Designing a minibinder against a bacterial SCP orthologue domain

The target was a bacterial SCP orthologue domain-containing protein from Actinomycetota.

Target sequence: MPARRRTDPEAGREALARWKADPASSGRTTTATAVRATLEELAERAPGHSVEVRVAPHGVVQCVEGPRHTRGTPPNVVETDAATWLSLAIGDLSWDDAVSAGRVRASGSRADLSALLPIVPASSLSSTL

Starting binder sequence: DDDYERRLRRMFRRFYRRQKRRLRRLGVRSRERIEFLVTNRFIDFARKRGLNVDGFDFDEGFQ

Backbone model:
């Protein structure tokens, strides 16, 4: 059964804006909503099954066109935490810096999201209604 | 569709309870660390069975 977008895009943008304004004060619900919404947006913009992006404990998606394995561990996996993922998603942290600092684990030759980041630039959050 | 999601949620909750007990026996105390490990382990479990977990709300499944 294919995954569907489960997060209201407007609720996701609101959660992301709230998280950006004060990450340390953001609660679990705000953080989780922002994570799932940005993962869903990534998968919508770069549909496919060649790269898996895990942001435990909140969510996972597959994205990027290319060869797919029908069983077992995907060949390309990105693992990171919520704060790191959201910082990447809004463009406050570069992909290369996150990988160099050990804040992202990327395995496989196609597990490089730099061309797809940011997902929701911080500047676009200030321009919402 | 709704039936698949309910079945997956039930499966995850059962998996979570088993893994939490196991991790606690091994000395893992932090709820945050348990949830992190269980989520990643469940994704692996699901991949081996051909189950689609994309977009699954793990936070709801923890209780």
């Amino acid at each position: 059964m294919p995954a569907r977008r489960r997060t209201d895009p407007e609720a996701g943008r609101e959660a992301l804006a709230r998280w950006k304004a004060d990450p340390a004060s953001s609660g679990r619900t705000t953080t989780a909503t922002a994570v799932r919404a940005t993962l869903e947006e990534l998968a919508e913009r770069a549909p496919g099954h060649s790269v898996e992006v895990r942001v435990a404990p909140h969510g996972v998606v597959q994205c990027v066109e290319g060869p797919r394995h029908t069983r077992g561990t995907p060949p390309n996996v990105v693992e990171t935490d919520a704060a790191t993922w959201l910082s990447l998603a809004i463009g406050d942290l570069s992909w290369d810096d996150a990988v160099s600092a050990g804040r992202v684990r990327a395995s496989g030759s196609r597990a490089d999201l730099s061309a797809l980041l940011p997902i929701v630039p911080a500047s676009s959050l200030s321009s919402t209604l | 569709d709704d039936d698949y999601e309910r079945r997956l949620r039930r499966m995850f909750r059962r998996f979570y309870r088993r893994q939490k007990r196991r991790l606690r026996r091994l000395g893992v105390r932090s709820r945050e660390r348990i949830e992190f490990l269980v989520t990643n382990r469940f994704i692996d479990f699901a991949r081996k069975r051909g189950l689609n977990v994309d977009g699954f709300d793990f936070d709801e499944g923890f209780q």

Every structure and every effect on binding described here was computed rather than measured.

Trial 1. The I43R variant looked, in the prediction, like a far worse binder than the starting design. I43, on the binder's second helix, had rested against R54 and V60 on the target's strands, and with arginine there the model could not place the binder reliably. The mutation presumably brought a long, positive side chain up against another arginine while taking away the valine's hydrophobic partner. The starting sequence remained the working design.

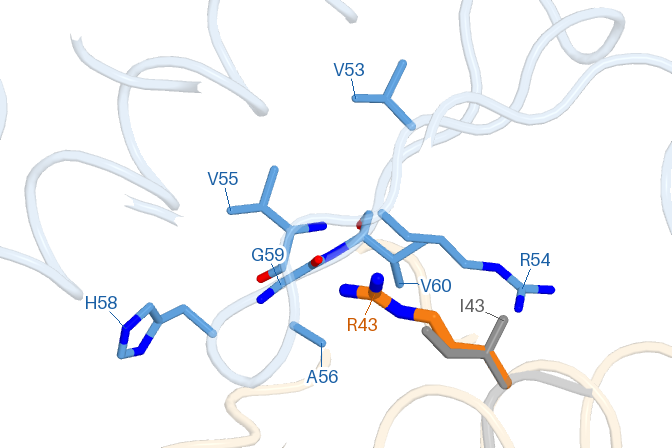
I43R, laid onto the earlier design's pose near target R54, A56 and V60, with the old side chain in gray, the new one in orange and the target's residues in blue. These views use one predicted model apiece and draw its polar contacts as dashes; only those that persist from model to model count as bonds in the text.

Trial 2. For D44E, the predicted change in binding was a decrease. The binder's D44, also on the second helix, formed a salt bridge with target R54. Glutamate, longer by one methylene, kept that bridge and added a hydrogen bond to target T73. The contacts therefore did not explain the loss, and the aspartate stayed.

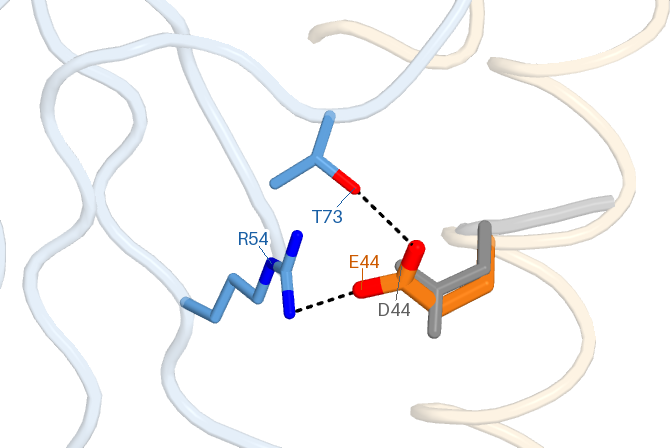
D44E, shown with target R54 and T73.

Trial 3. D44M modified the same position, and the binder's predicted affinity rose sharply. Methionine gave up the salt bridge to target R54 and only grazed T73, so any benefit seems to have arisen elsewhere. The binder's loop residues N52 and D54 gained backbone hydrogen bonds to target R6. Binder D59 settled against target A32 and let go of R36, while binder D54 stopped leaning on target Q62. A small shift in how the binder sat may have been responsible. This variant became the working design.

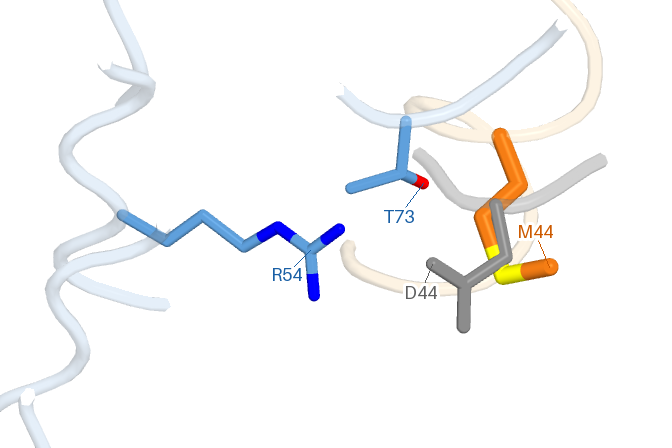
D44M, shown with target R54 and T73.

Trial 4. Should D57N and D59E be made together, the model said, recognition of the target would continue about unaltered. In the binder's loop, D57 had formed a salt bridge with target R36, and asparagine reduced this to a hydrogen bond. On the third helix, E59 kept the aspartate's salt bridge to target R28 and hydrogen bond to H58, but now lay against R28 and A32 instead of A32 and H58. Binder T39 lost its hydrogen bond to the backbone of target P57. Either both mutations were mild or they offset each other, and neither was kept.

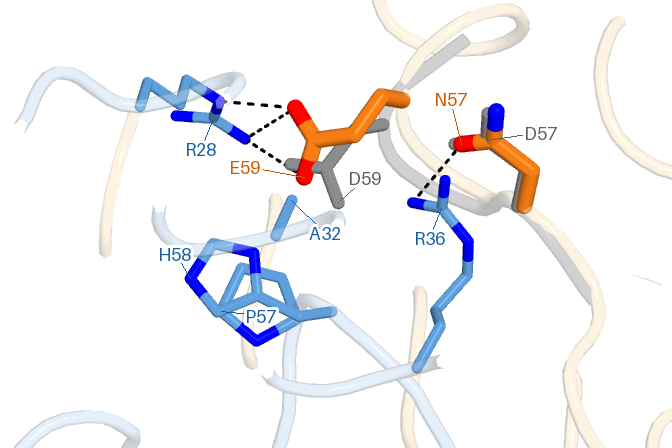
D57N and D59E, shown with target R28, A32, R36, P57 and H58.

Trial 5. Next, note D57N paired with E60D, a combination expected to weaken the complex greatly. Again the binder's N57 offered target R36 a hydrogen bond in place of a salt bridge. Position 60, on the third helix, had no lasting contact with the target as either acid. Binder D59 picked up a bridge to R36, but binder E5 and N52 lost their bonds to target R6, and T39 its bond to target P57. The pair was dropped, with no way to divide the blame from this trial alone.

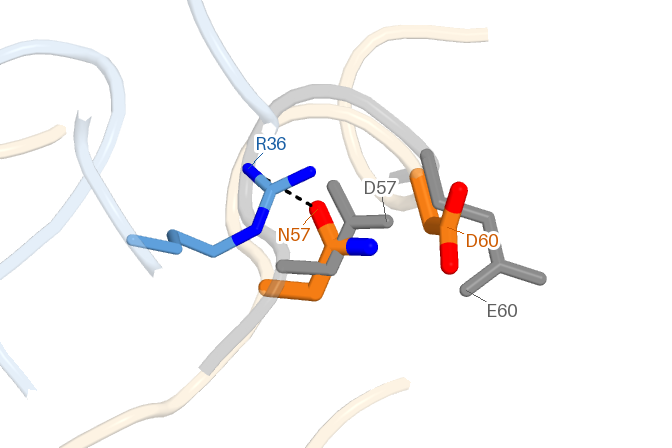
D57N and E60D, with target R36 drawn.

Trial 6. With D57N alone, the binder likely ranked far below the working design. Asparagine has nearly the shape of aspartate and still touched target R36, which suggested that the negative charge was what mattered. Binder D59 again turned to R36, leaving target A32, and the hydrogen bonds from binder T39 and N52 again disappeared. So E60D was not needed to explain the previous loss, whereas D59E had apparently compensated for the asparagine in trial 4. D57 was retained.

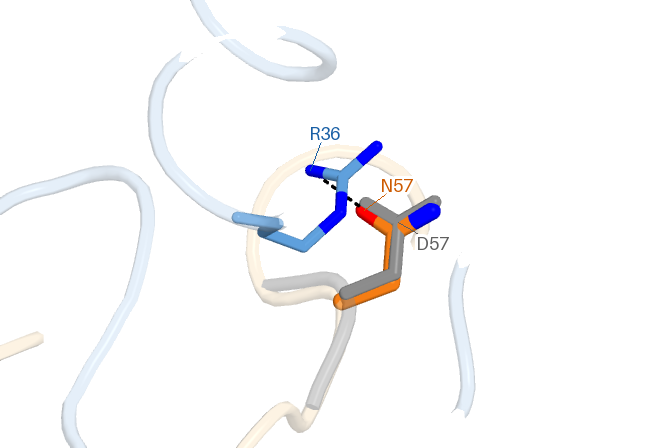
D57N, shown with target R36.

Trial 7. The F58Y variant looked like a much poorer binder in the model. The binder's F58, on the third helix, had lain across target G59 and V60, and with tyrosine no trustworthy bound arrangement emerged. Glycine has no side chain, so a ring can approach its backbone closely. In so snug a spot there may have been neither room nor a polar partner for the added hydroxyl. The phenylalanine stayed.

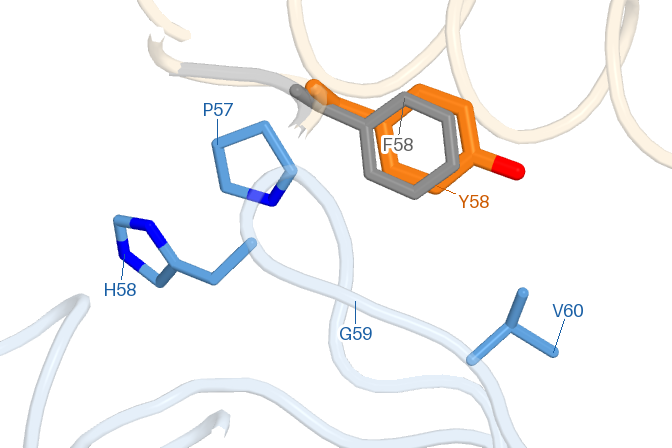
F58Y, shown with target P57, H58, G59 and V60.

Trial 8. For L8W together with G55Y, the computed change in binding was a steep decrease. On the binder's first helix, L8 had only brushed target R6, whereas tryptophan reached M1 and P2, as did binder Y4. In the loop, Y55 kept the glycine's backbone hydrogen bond with target V60 and spread its ring over R4, R5, E40, A43 and V61. However, binder N52 and D54 lost their bonds to target R6, and binder V53 came away from V60. The added bulk may have displaced the loop, though neither mutation could be singled out. Both were discarded.

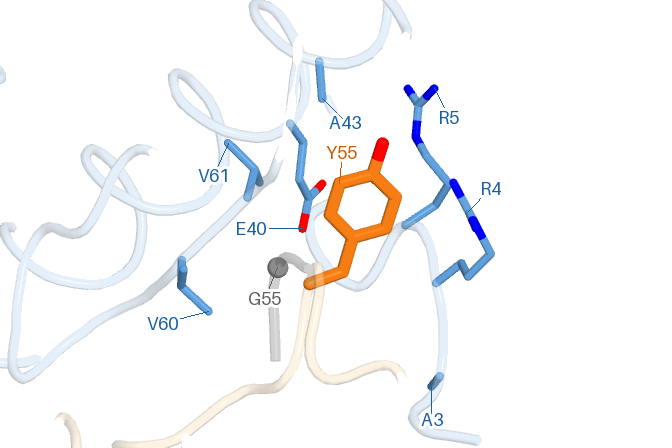
G55Y, shown with target R4, R5, E40, A43, V60 and V61.

Trial 9. F36L modified the binder's second helix, and predicted affinity held about steady. The phenylalanine had sat against target A56, and leucine touched both A56 and P57. This small nonpolar patch seemed content with either hydrophobic side chain, aromatic or not. With nothing gained, the working design kept F36.

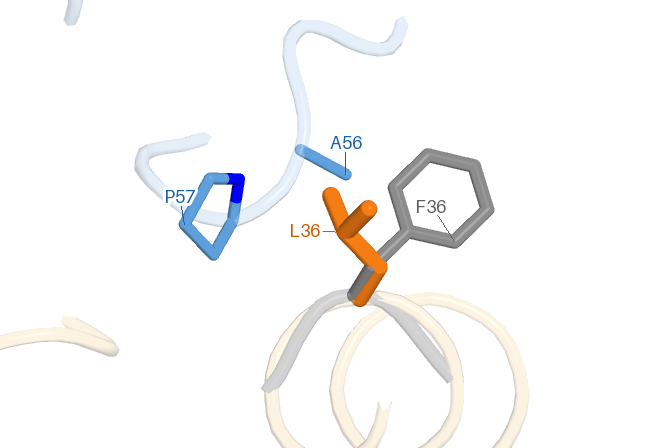
F36L, shown with target A56 and P57.

Trial 10. Should G55F be made, recognition of the target was predicted to deteriorate badly. Like the earlier tyrosine, the binder's F55 preserved the backbone bond with target V60 and added contacts with R4, E40, A43 and V61. Once more, binder N52 and D54 lost their hydrogen bonds to target R6, and this time D59 also moved from target A32 to R36. A ring here was thus harmful even without L8W. Glycine, which was kept, probably let the loop lie close to the target in a way that the extra contacts could not replace.

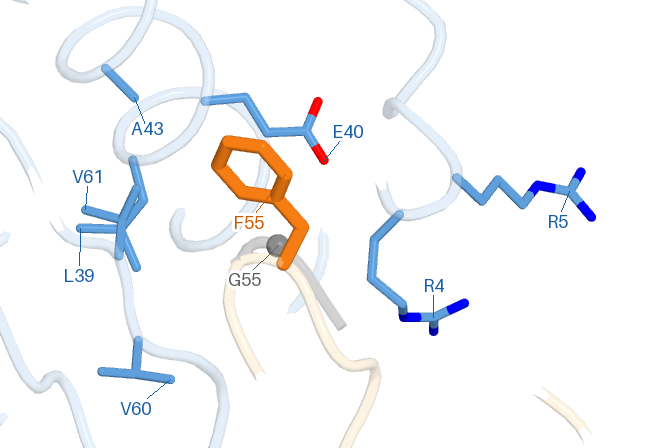
G55F, shown with target R4, E40, A43, V60 and V61.

Trial 11. Note now I43T with V53Y, which together were expected to leave the complex far weaker. The binder's I43 and loop residue V53 had both pressed on target V60, and the double variant could not be positioned with any confidence. Threonine is smaller and more polar than isoleucine, and tyrosine is much bulkier than valine. Either could have spoiled the hydrophobic cover over V60, and neither was carried forward.

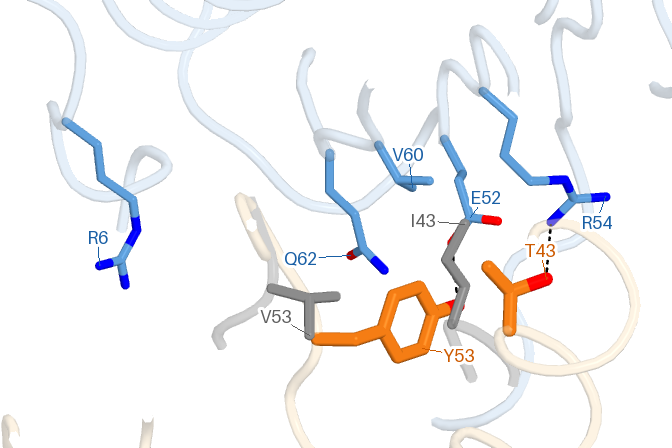
I43T and V53Y, shown with target R6, E52, R54, V60 and Q62.

Trial 12. With E5M, the binder's predicted rank fell well below that of the working design. E5, on the first helix, had formed a salt bridge with target R6, while methionine could only lie alongside the arginine. The backbone bonds from binder N52 and D54 to R6 vanished too, and binder D59 traded target A32 for R36. An acid at position 5 may have held the flexible arginine where the loop could reach it. The mutation was rejected.

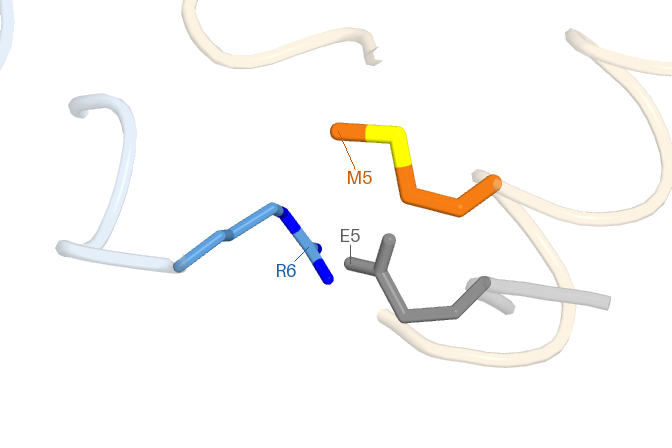
E5M, shown with target R6.

Trial 13. The variant combining E5D and M44D looked like a better binder in the prediction. The binder's D5 kept the salt bridge to target R6 with a shorter side chain. Returning position 44 to aspartate replaced a glancing touch on target T73 with the original bridge to R54, and binder N40 gained a hydrogen bond to that same arginine. Both target arginines now had an acidic partner, although this comparison could not apportion the gain between the mutations. The pair was carried into the new working design.

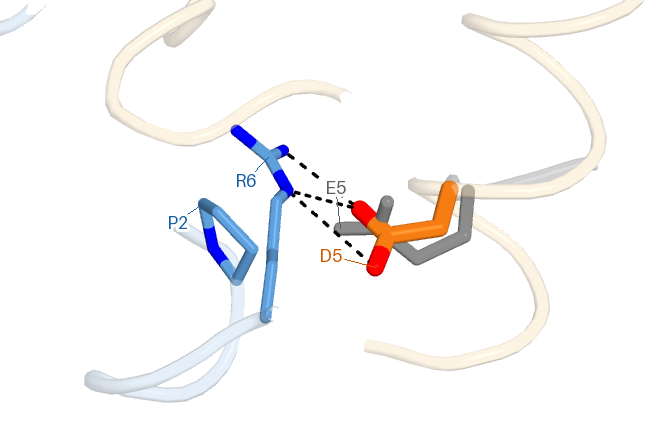
E5D, shown with target P2 and R6.

Trial 14. For I43D, the predicted change in binding was a large decrease. The binder's isoleucine had covered target R54 and V60, and with aspartate the model found no convincing way to seat the binder. An acid might seem a natural partner for R54, but both charges had now fared badly here, as had the variant containing threonine. The position most likely needed a nonpolar surface against the valine and the arginine's hydrocarbon stem. I43 stayed.

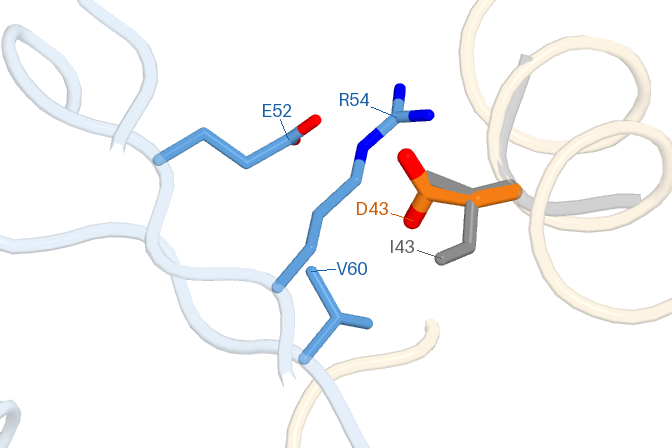
I43D, laid onto the earlier design's pose, with target E52, R54 and V60.

Trial 15. E35L and N52D modified the binder together, and its computed affinity fell a long way. On the second helix, leucine exchanged the salt bridge with target R28 for contact with P57. In the loop, N52 had touched target M1 and P2 and bonded to R6 through its backbone, but aspartate held no stable contact. Binder F36 reached target T80 and D81, binder F58 slid off target G59 and bonded to the P57 backbone, and binder T39 and N40 lost their hydrogen bonds. This suggested a shifted pose, for which either mutation could have been responsible. Neither was kept.

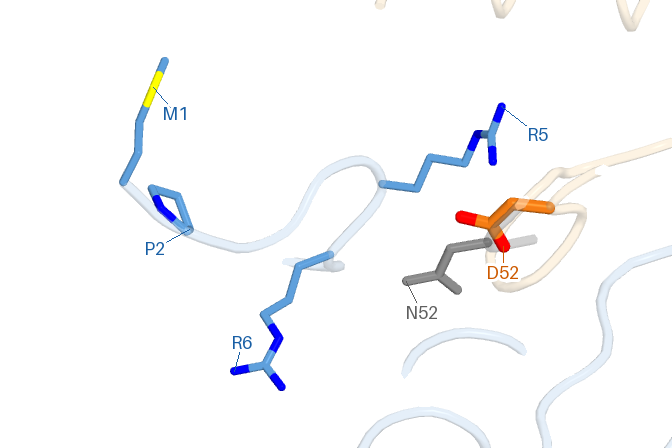
N52D, shown with target M1, P2, R5 and R6.

Trial 16. Should Y4W be made, recognition of the target would deteriorate, according to the model. Y4, on the binder's first helix, had lain against target P2, a common pairing of aromatic ring and proline. Tryptophan lost that contact and only skimmed target R6, perhaps because its larger ring system did not fit the same place. The tyrosine remained.

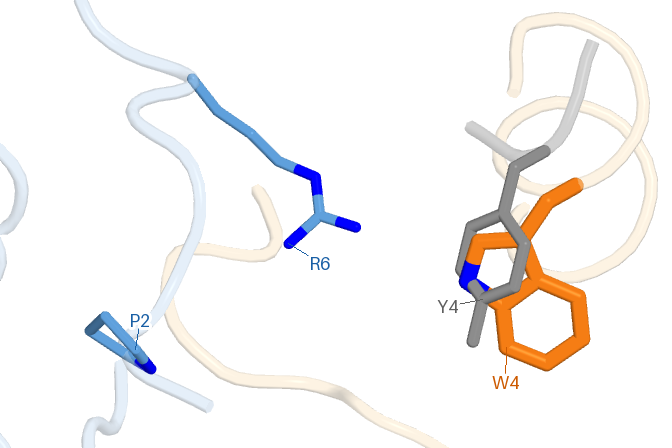
Y4W, shown with target P2 and R6.

Trial 17. Note the trimming of a loop residue in V53A, which was expected to weaken the complex severely. The binder's valine had nestled against target V60, which alanine could hardly reach. Binder T39 and N40 also lost their hydrogen bonds to target P57 and R54, and binder R47 left target Q62. Fresh contacts, including a bridge from binder D59 to target R36, did not make up the difference. The valine seemed to supply bulk that steadied the wider interface, and it was kept.

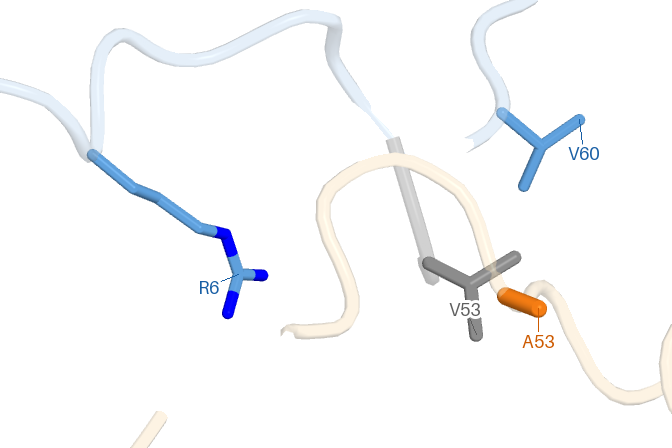
V53A, shown with target R6 and V60.

Trial 18. With F62N, the binder likely ranked below the working design. F62, on the third helix, had covered target P57, whereas the small, polar asparagine made only faint contact with R28. Binder T39 lost its bond to the P57 backbone, and binder D59 no longer rested on target H58. Binder R31 did move away from the like charge of target R28, but any relief was apparently outweighed by uncovering the proline. F62 was retained.

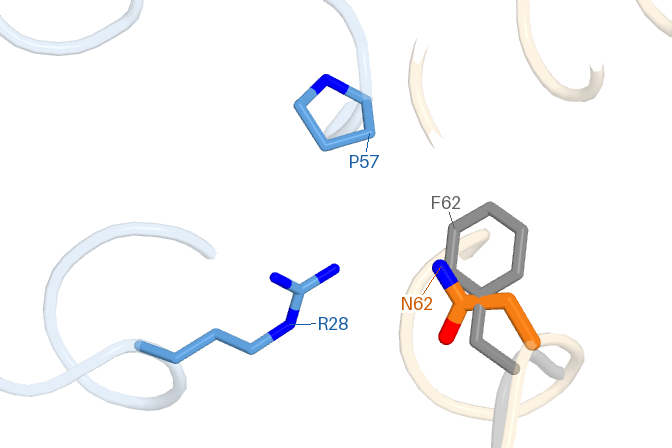
F62N, shown with target R28 and P57.

The best design overall was the one from trial 13: DDDYDRRLRRMFRRFYRRQKRRLRRLGVRSRERIEFLVTNRFIDFARKRGLNVDGFDFDEGFQ

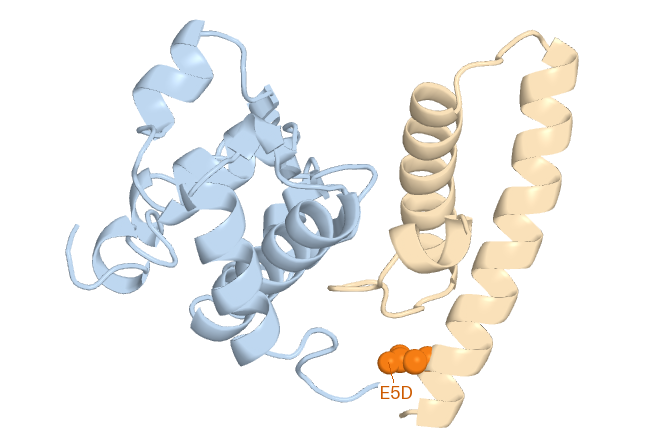
The whole final complex, with the target in pale blue, the binder in pale orange and the side chains that differ from the start as orange spheres.

This design had a confidently modelled interface and was predicted to bind far better than the start. Because position 44 had returned to aspartate, E5D was the only net mutation, so it accounted for that overall gain. The shorter acid may have positioned target R6 better for the loop's backbone bonds, which the starting design lacked.

What did this target want? The predictions favored a closely fitted hydrophobic center, with binder I43, V53 and F58 gathered around target V60 and a glycine at 55 bonding to its backbone. Beside that center, they favored Y4 on target P2, F62 on target P57, and either phenylalanine or leucine at 36.

Around it, the predictions favored acids facing the target's arginines, above all aspartate at binder position 5 for R6 and at 57 for R36. Binder E35 and D59 paired with target R28, and binder R47 with target E52, though their individual worth was not established. Position 44 was less clear-cut: aspartate served in the best design, but methionine had beaten it while E5 was present, and glutamate had done worse.

The predictions argued against a charge at 43, a ring at 55, a hydroxyl on F58, a larger ring at 4, less hydrophobic bulk at 53 or 62, and neutralizing 5 or 57 on its own. New contacts were a poor bargain when they came at the cost of the loop's hold on target R6.